# Side-chain requirements of a nanobody directed at ParE

The surface covered by the nanobody comprised a helix, a strand and the loop between them on the plasmid stabilization system protein ParE from Hyphomicrobiales. All structures and effects described here came from computation, not from experiment.

Target sequence: MKVTVSPDAREYITTEGRYLRARHPGAARQFLDDVKKLRQALSQFPEMGRQTDEMPAPGVLRFVMGSYLVDYEVGEDEVVILKMRHGRQRPPSVEIEDDFDYEDDASRRFDGP

Starting nanobody: EVQLVESGGGLVQAGGSLRLSCAASGFTDKFYAYGWYRQAPGKQRVVVASIFSSGATKYPDSVKGRFTISRDNAKNTVYLQMNSLKPEDTAVYYCAKGDLGSAEVEHWGQGTQVTVSS

In the starting model, the binder's CDR1 lay against the helix and strand, CDR2 against the loop and strand, and CDR3 against the helix and the beginning of the loop. Each variant was made from, and compared with, the parent sequence, meaning the best design up to that point.

## 1. F31N

Phe31 in CDR1 rested against target Asp34, Lys37, Leu38, Phe63 and Met65. Incorporating F31N was predicted to reduce affinity. No reliable complex emerged, probably because a small polar amide could not fill this partly hydrophobic site between helix and strand.

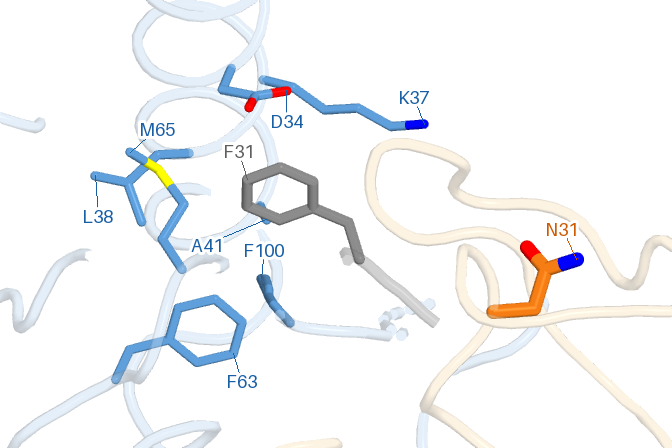
F31N overlaid on the parent pose, with the old side chain gray, the new one orange and target residues, including Leu38, Phe63 and Met65, blue. Only one of the repeated predictions is pictured each time, with dashes for its possible hydrogen bonds; the text counts only contacts that most of the models share.

## 2. S102R

Ser102 in CDR3 had no consistent contact with ParE. The binder bearing S102R was predicted to engage the target less tightly than the parent sequence. Its placement was uncertain, and the contacts offered no explanation.

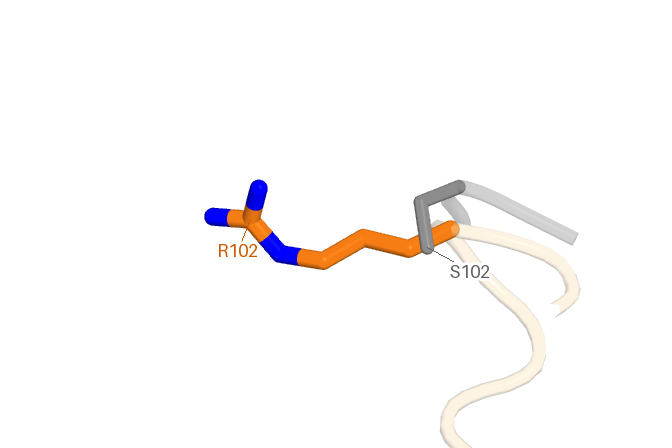
Close-up of the S102R swap.

## 3. A33L

A33L enlarged a CDR1 residue that lacked a stable target partner. Predicted binding deteriorated. The model settled on no clear pose; leucine may have crowded the binder's own loops.

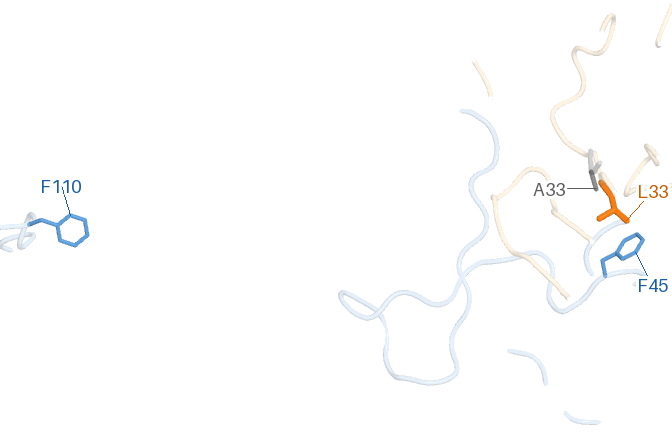
A33L with target Phe45 and Phe110.

## 4. G55T

Gly55 in CDR2 only grazed target Arg50. Placed in the parent sequence, G55T appeared unfavorable to modelled binding. No dependable pose resulted, perhaps because branched threonine restricted a backbone conformation open to glycine.

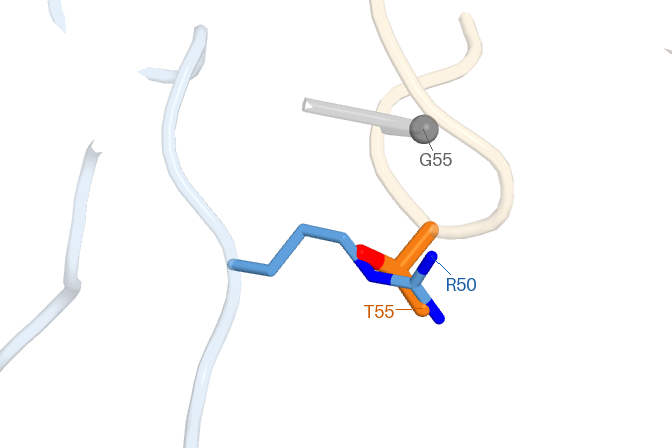
G55T overlaid on the parent pose, beside target Arg50.

## 5. F31M/V105W

This variant replaced binder Phe31, wedged between the target's helix and strand, and CDR3 Val105, which had no regular contact. The computed outcome was a loss of binding. The complex was poorly defined, and although removal of the ring was a plausible cause, neither swap was tested alone.

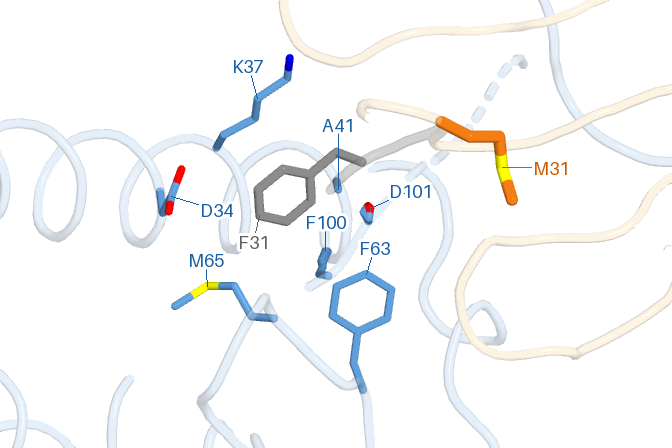
F31M overlaid on the parent pose, near target Asp34, Lys37, Phe63 and Met65.

## 6. S54Q

Ser54 in CDR2 hydrogen-bonded to the backbone of target Met48 and lay against target Arg50 and Phe63. Incorporating S54Q was predicted to boost affinity greatly, and the variant became the parent sequence.

In a shifted pose, Gln54 contacted target Arg50, Phe63 and Val64, formed a backbone hydrogen bond with Arg50 and bonded to the main chain of Val64. The longer side chain probably allowed its amide to reach backbone groups on the strand that serine could not.

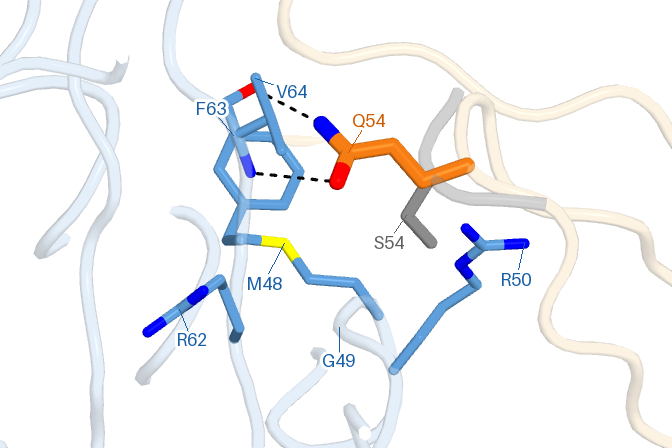
S54Q with target Met48, Arg50, Phe63 and Val64.

## 7. A103G

Ala103 in CDR3 sat against target Gln44 and Phe45. The binder bearing A103G was predicted to engage ParE more tightly, and the swap was kept.

Gly103 only brushed those residues, but binder Lys58 now met target Glu47, and binder Gly101 made a backbone hydrogen bond to target Gln44. Removing the methyl group may have let CDR3 settle more favorably against the end of the helix.

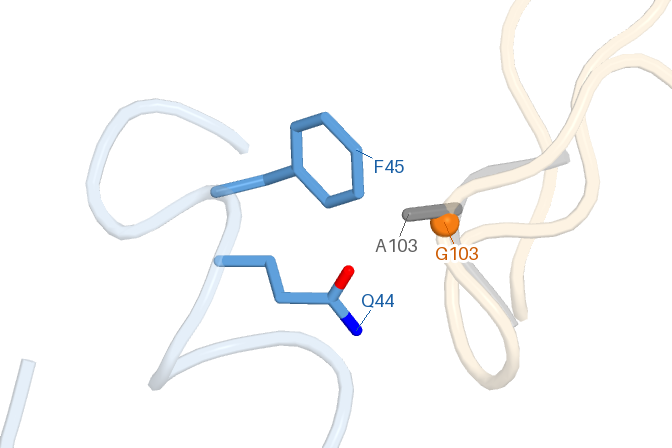
A103G with target Gln44 and Phe45.

## 8. S102T/G103K

These swaps altered binder Ser102, which lightly touched target Gln44, and Gly103, which skimmed target Gln44 and Phe45. Predicted binding deteriorated sharply. No credible pose remained, suggesting little room for added bulk here, though the two effects could not be separated.

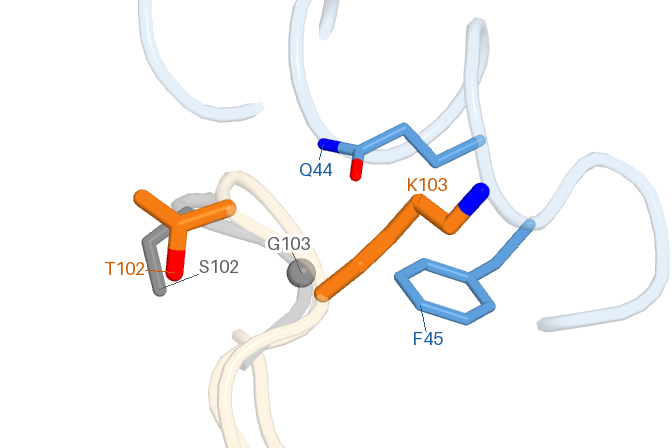
S102T/G103K overlaid on the parent pose, with target Gln44 and Phe45.

## 9. F31K

Binder Phe31 still bridged the target's helix and strand, including Leu38, Phe63 and Met65. In this parent sequence, F31K appeared strongly unfavorable to modelled binding. The nanobody adopted a different pose, with Lys31 just reaching target Gly75 and Glu76. A positive charge was presumably ill suited to a nonpolar site beside target Lys37.

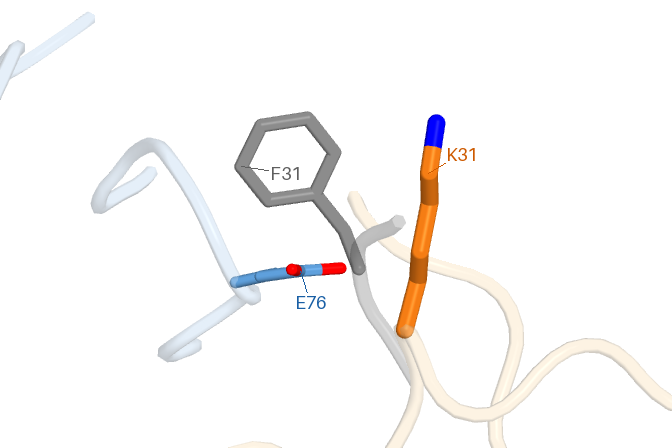
F31K near target Glu76, with the parent binder overlaid on the variant's pose.

## 10. F31L

F31L put an aliphatic side chain in place of the same binder ring, which lay against target Leu38, Phe63 and their neighbors. The computed outcome was a large loss of binding. The binder could not be placed reliably, implying that the site needed the size or flat shape of phenylalanine as well as its hydrophobicity.

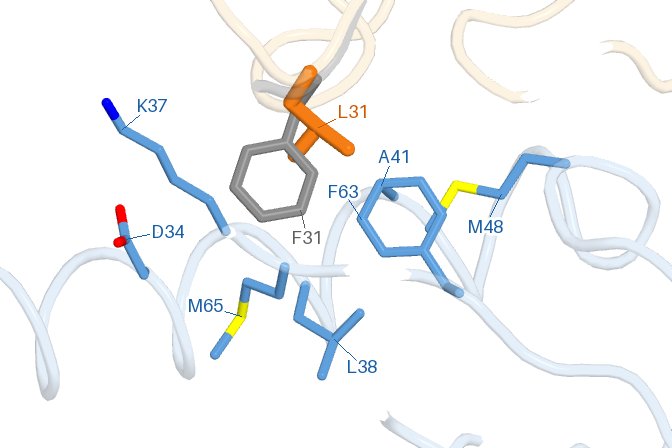
F31L overlaid on the parent pose, among target Lys37, Leu38, Phe63 and Met65.

## 11. S53V

Ser53 in CDR2 made marginal contact with target Phe63. Incorporating S53V was predicted to reduce affinity. Valine packed more fully against Phe63, so the contacts did not account for the decline.

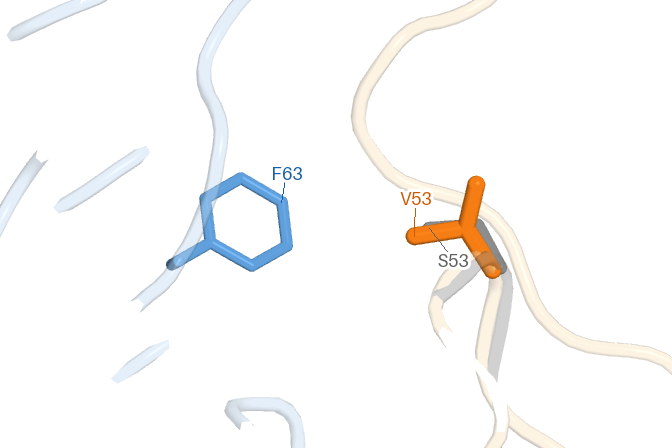
S53V with target Phe63.

## 12. K30I/G101P

Lys30 in CDR1 formed a salt bridge with target Asp34 and also contacted target Met65 and Gly66, while Gly101 in CDR3 made a backbone hydrogen bond to target Gln44. The binder bearing K30I/G101P was predicted to hold the target more tightly, and both swaps were carried forward.

Ile30 retained only the Met65 contact. Pro101 kept the hydrogen bond and added packing against target Lys37 and Gln40. Nearby, binder Leu100 reached target Ala41, and binder Ser102 gained a backbone hydrogen bond to Gln44. Proline may have stiffened CDR3 along the helix, and isoleucine may have suited the nonpolar methionine, but neither could be credited individually.

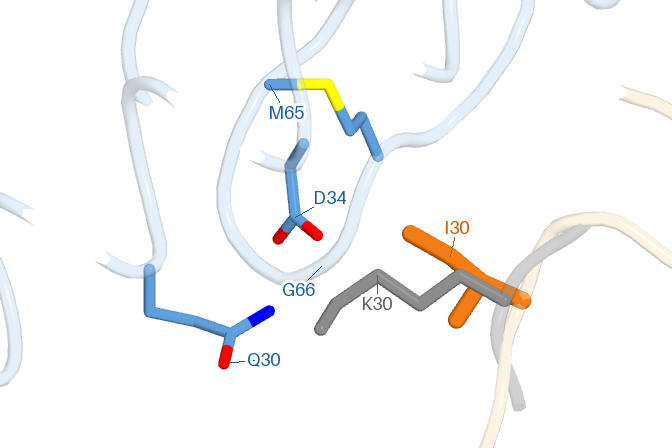
K30I with target Asp34, Met65 and Gly66.

## 13. Q54D/S102T

This pair changed binder Gln54, hydrogen-bonded to target Arg50 and Val64, and binder Ser102, bonded to target Gln44. Predicted binding fell steeply, and no well-defined complex formed. Aspartate is shorter than glutamine and lacks its side-chain hydrogen-bond donor, which could explain the loss, although threonine may also have contributed.

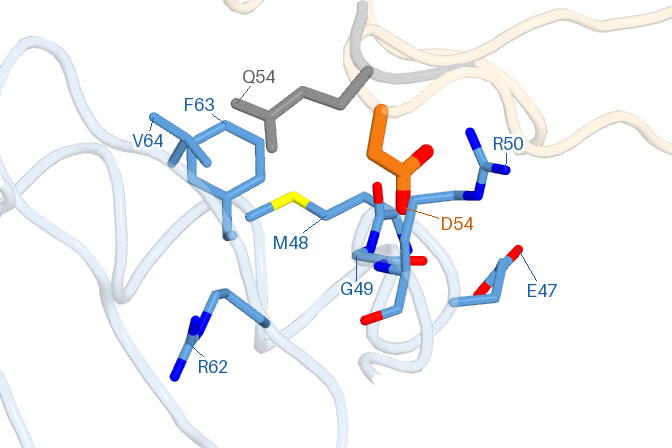
Q54D overlaid on the parent pose, with target Arg50, Phe63 and Val64.

## 14. G103A

Binder Gly103 remained in slight contact with target Gln44 and Phe45. Restoring alanine through G103A appeared highly unfavorable to modelled binding.

Ala103 merely grazed Phe45. Binder Leu100 lost target Met48, and binder Pro101 lost its packing against target Lys37 and its bond to Gln44. A salt bridge gained between binder Asp29 and Lys37 did not compensate. One methyl group was apparently enough to disturb the neighboring CDR3 contacts.

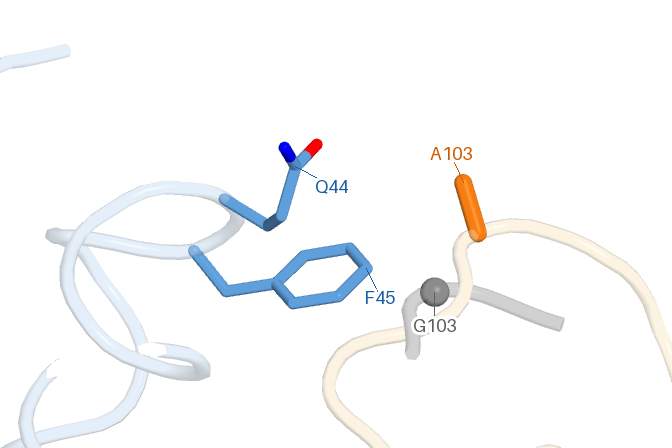
G103A with target Gln44 and Phe45.

## 15. Q54G/K58Y

Within CDR2, Gln54 engaged target Arg50, Phe63 and Val64, and Lys58 formed a salt bridge with target Glu47. The computed outcome of Q54G/K58Y was a loss of binding.

The pose shifted, leaving Gly54 scarcely touching Arg50 and Phe63, and Tyr58 without a steady partner. Binder Phe52, Leu100 and Pro101 also lost interactions with target Glu47, Met48 and Gln44, respectively. Removal of either polar anchor, or both, could have been responsible.

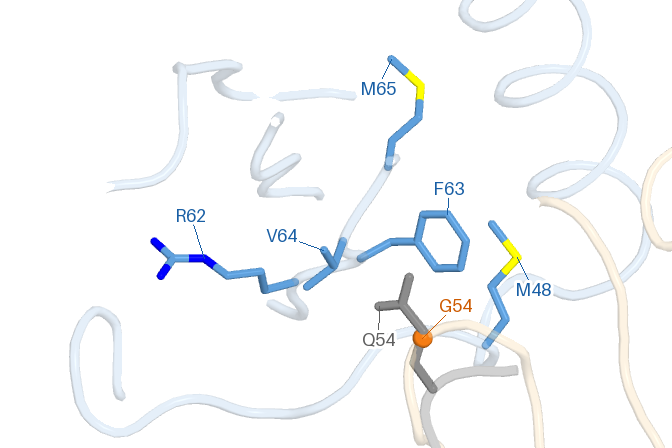
Q54G with target Met48, Phe63 and Val64.

## 16. Y34I

Tyr34 in the binder's CDR1 made no sustained contact with ParE. Incorporating Y34I was predicted to boost affinity, and the swap entered the parent sequence. The pose shifted, but Ile34 also lacked a target partner, so any benefit was presumably indirect, perhaps through packing within the nanobody.

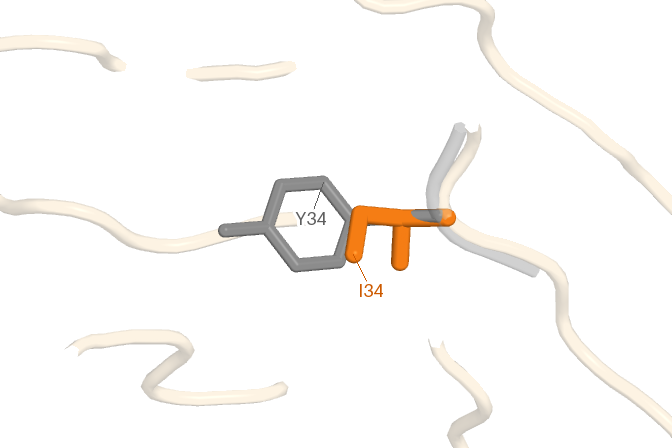
Close-up of the Y34I swap.

## 17. F52I/L100N

Phe52 in CDR2 covered target Phe45, Glu47 and Met48, while Leu100 in CDR3 covered target Ala41, Phe45 and Met48. The binder bearing F52I/L100N was predicted to engage ParE far less tightly. No trustworthy pose was found, probably because the swaps together stripped nonpolar cover from one hydrophobic patch; their separate shares remained unknown.

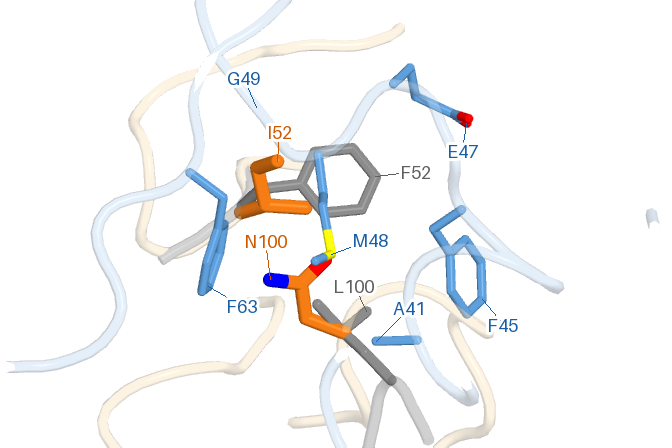
F52I/L100N overlaid on the parent pose, with target Ala41, Phe45, Glu47 and Met48.

## 18. A56G

A56G trimmed a CDR2 residue that lightly touched the target loop from Glu47 to Arg50. Predicted binding held about steady, and the swap was not adopted. In a shifted pose, Gly56 had no stable contact, while binder Gln54 and Pro101 gained packing against target Arg50 and Ala41, respectively. These small changes may have offset one another.

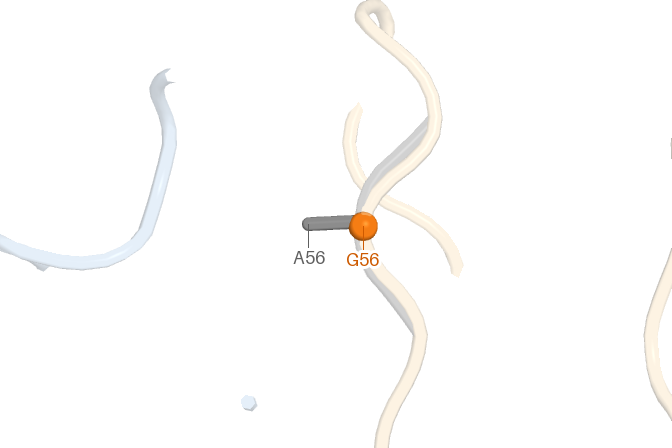
A56G, with the parent binder overlaid on the variant's pose.

## The resulting design and the preferences of ParE

The best design carried K30I/Y34I/S54Q/G101P/A103G. Its interface was modelled with confidence, and its predicted binding was far better than that of the starting nanobody.

Final sequence: EVQLVESGGGLVQAGGSLRLSCAASGFTDIFYAIGWYRQAPGKQRVVVASIFSQGATKYPDSVKGRFTISRDNAKNTVYLQMNSLKPEDTAVYYCAKGDLPSGEVEHWGQGTQVTVSS

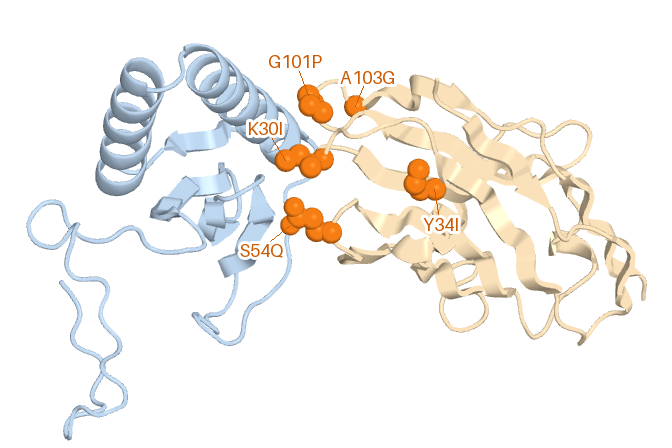
The final complex, with ParE pale blue, the nanobody pale orange and side chains that differ from the start as orange spheres.

The predictions favored a binder that covered two hydrophobic areas: target Leu38, Phe63 and Met65 with binder Phe31, and target Phe45 and Met48 with binder Phe52 and Leu100, the latter two tested only together. Around this core, they favored glutamine at binder position 54 to reach the strand's backbone, and glycine at 103 beside the end of the helix. Binder Ile30 and Pro101 helped as a pair, and Ile34 helped without direct contact. Binder Lys58 and Ser102 supplied polar links to target Glu47 and Gln44.

The predictions disfavored polar, charged or aliphatic replacements for binder Phe31, and larger side chains in the form of Leu33, Val53, Thr55, Arg102 and Ala103. At those five binder positions, the smaller residue was preferred even where it scarcely touched ParE.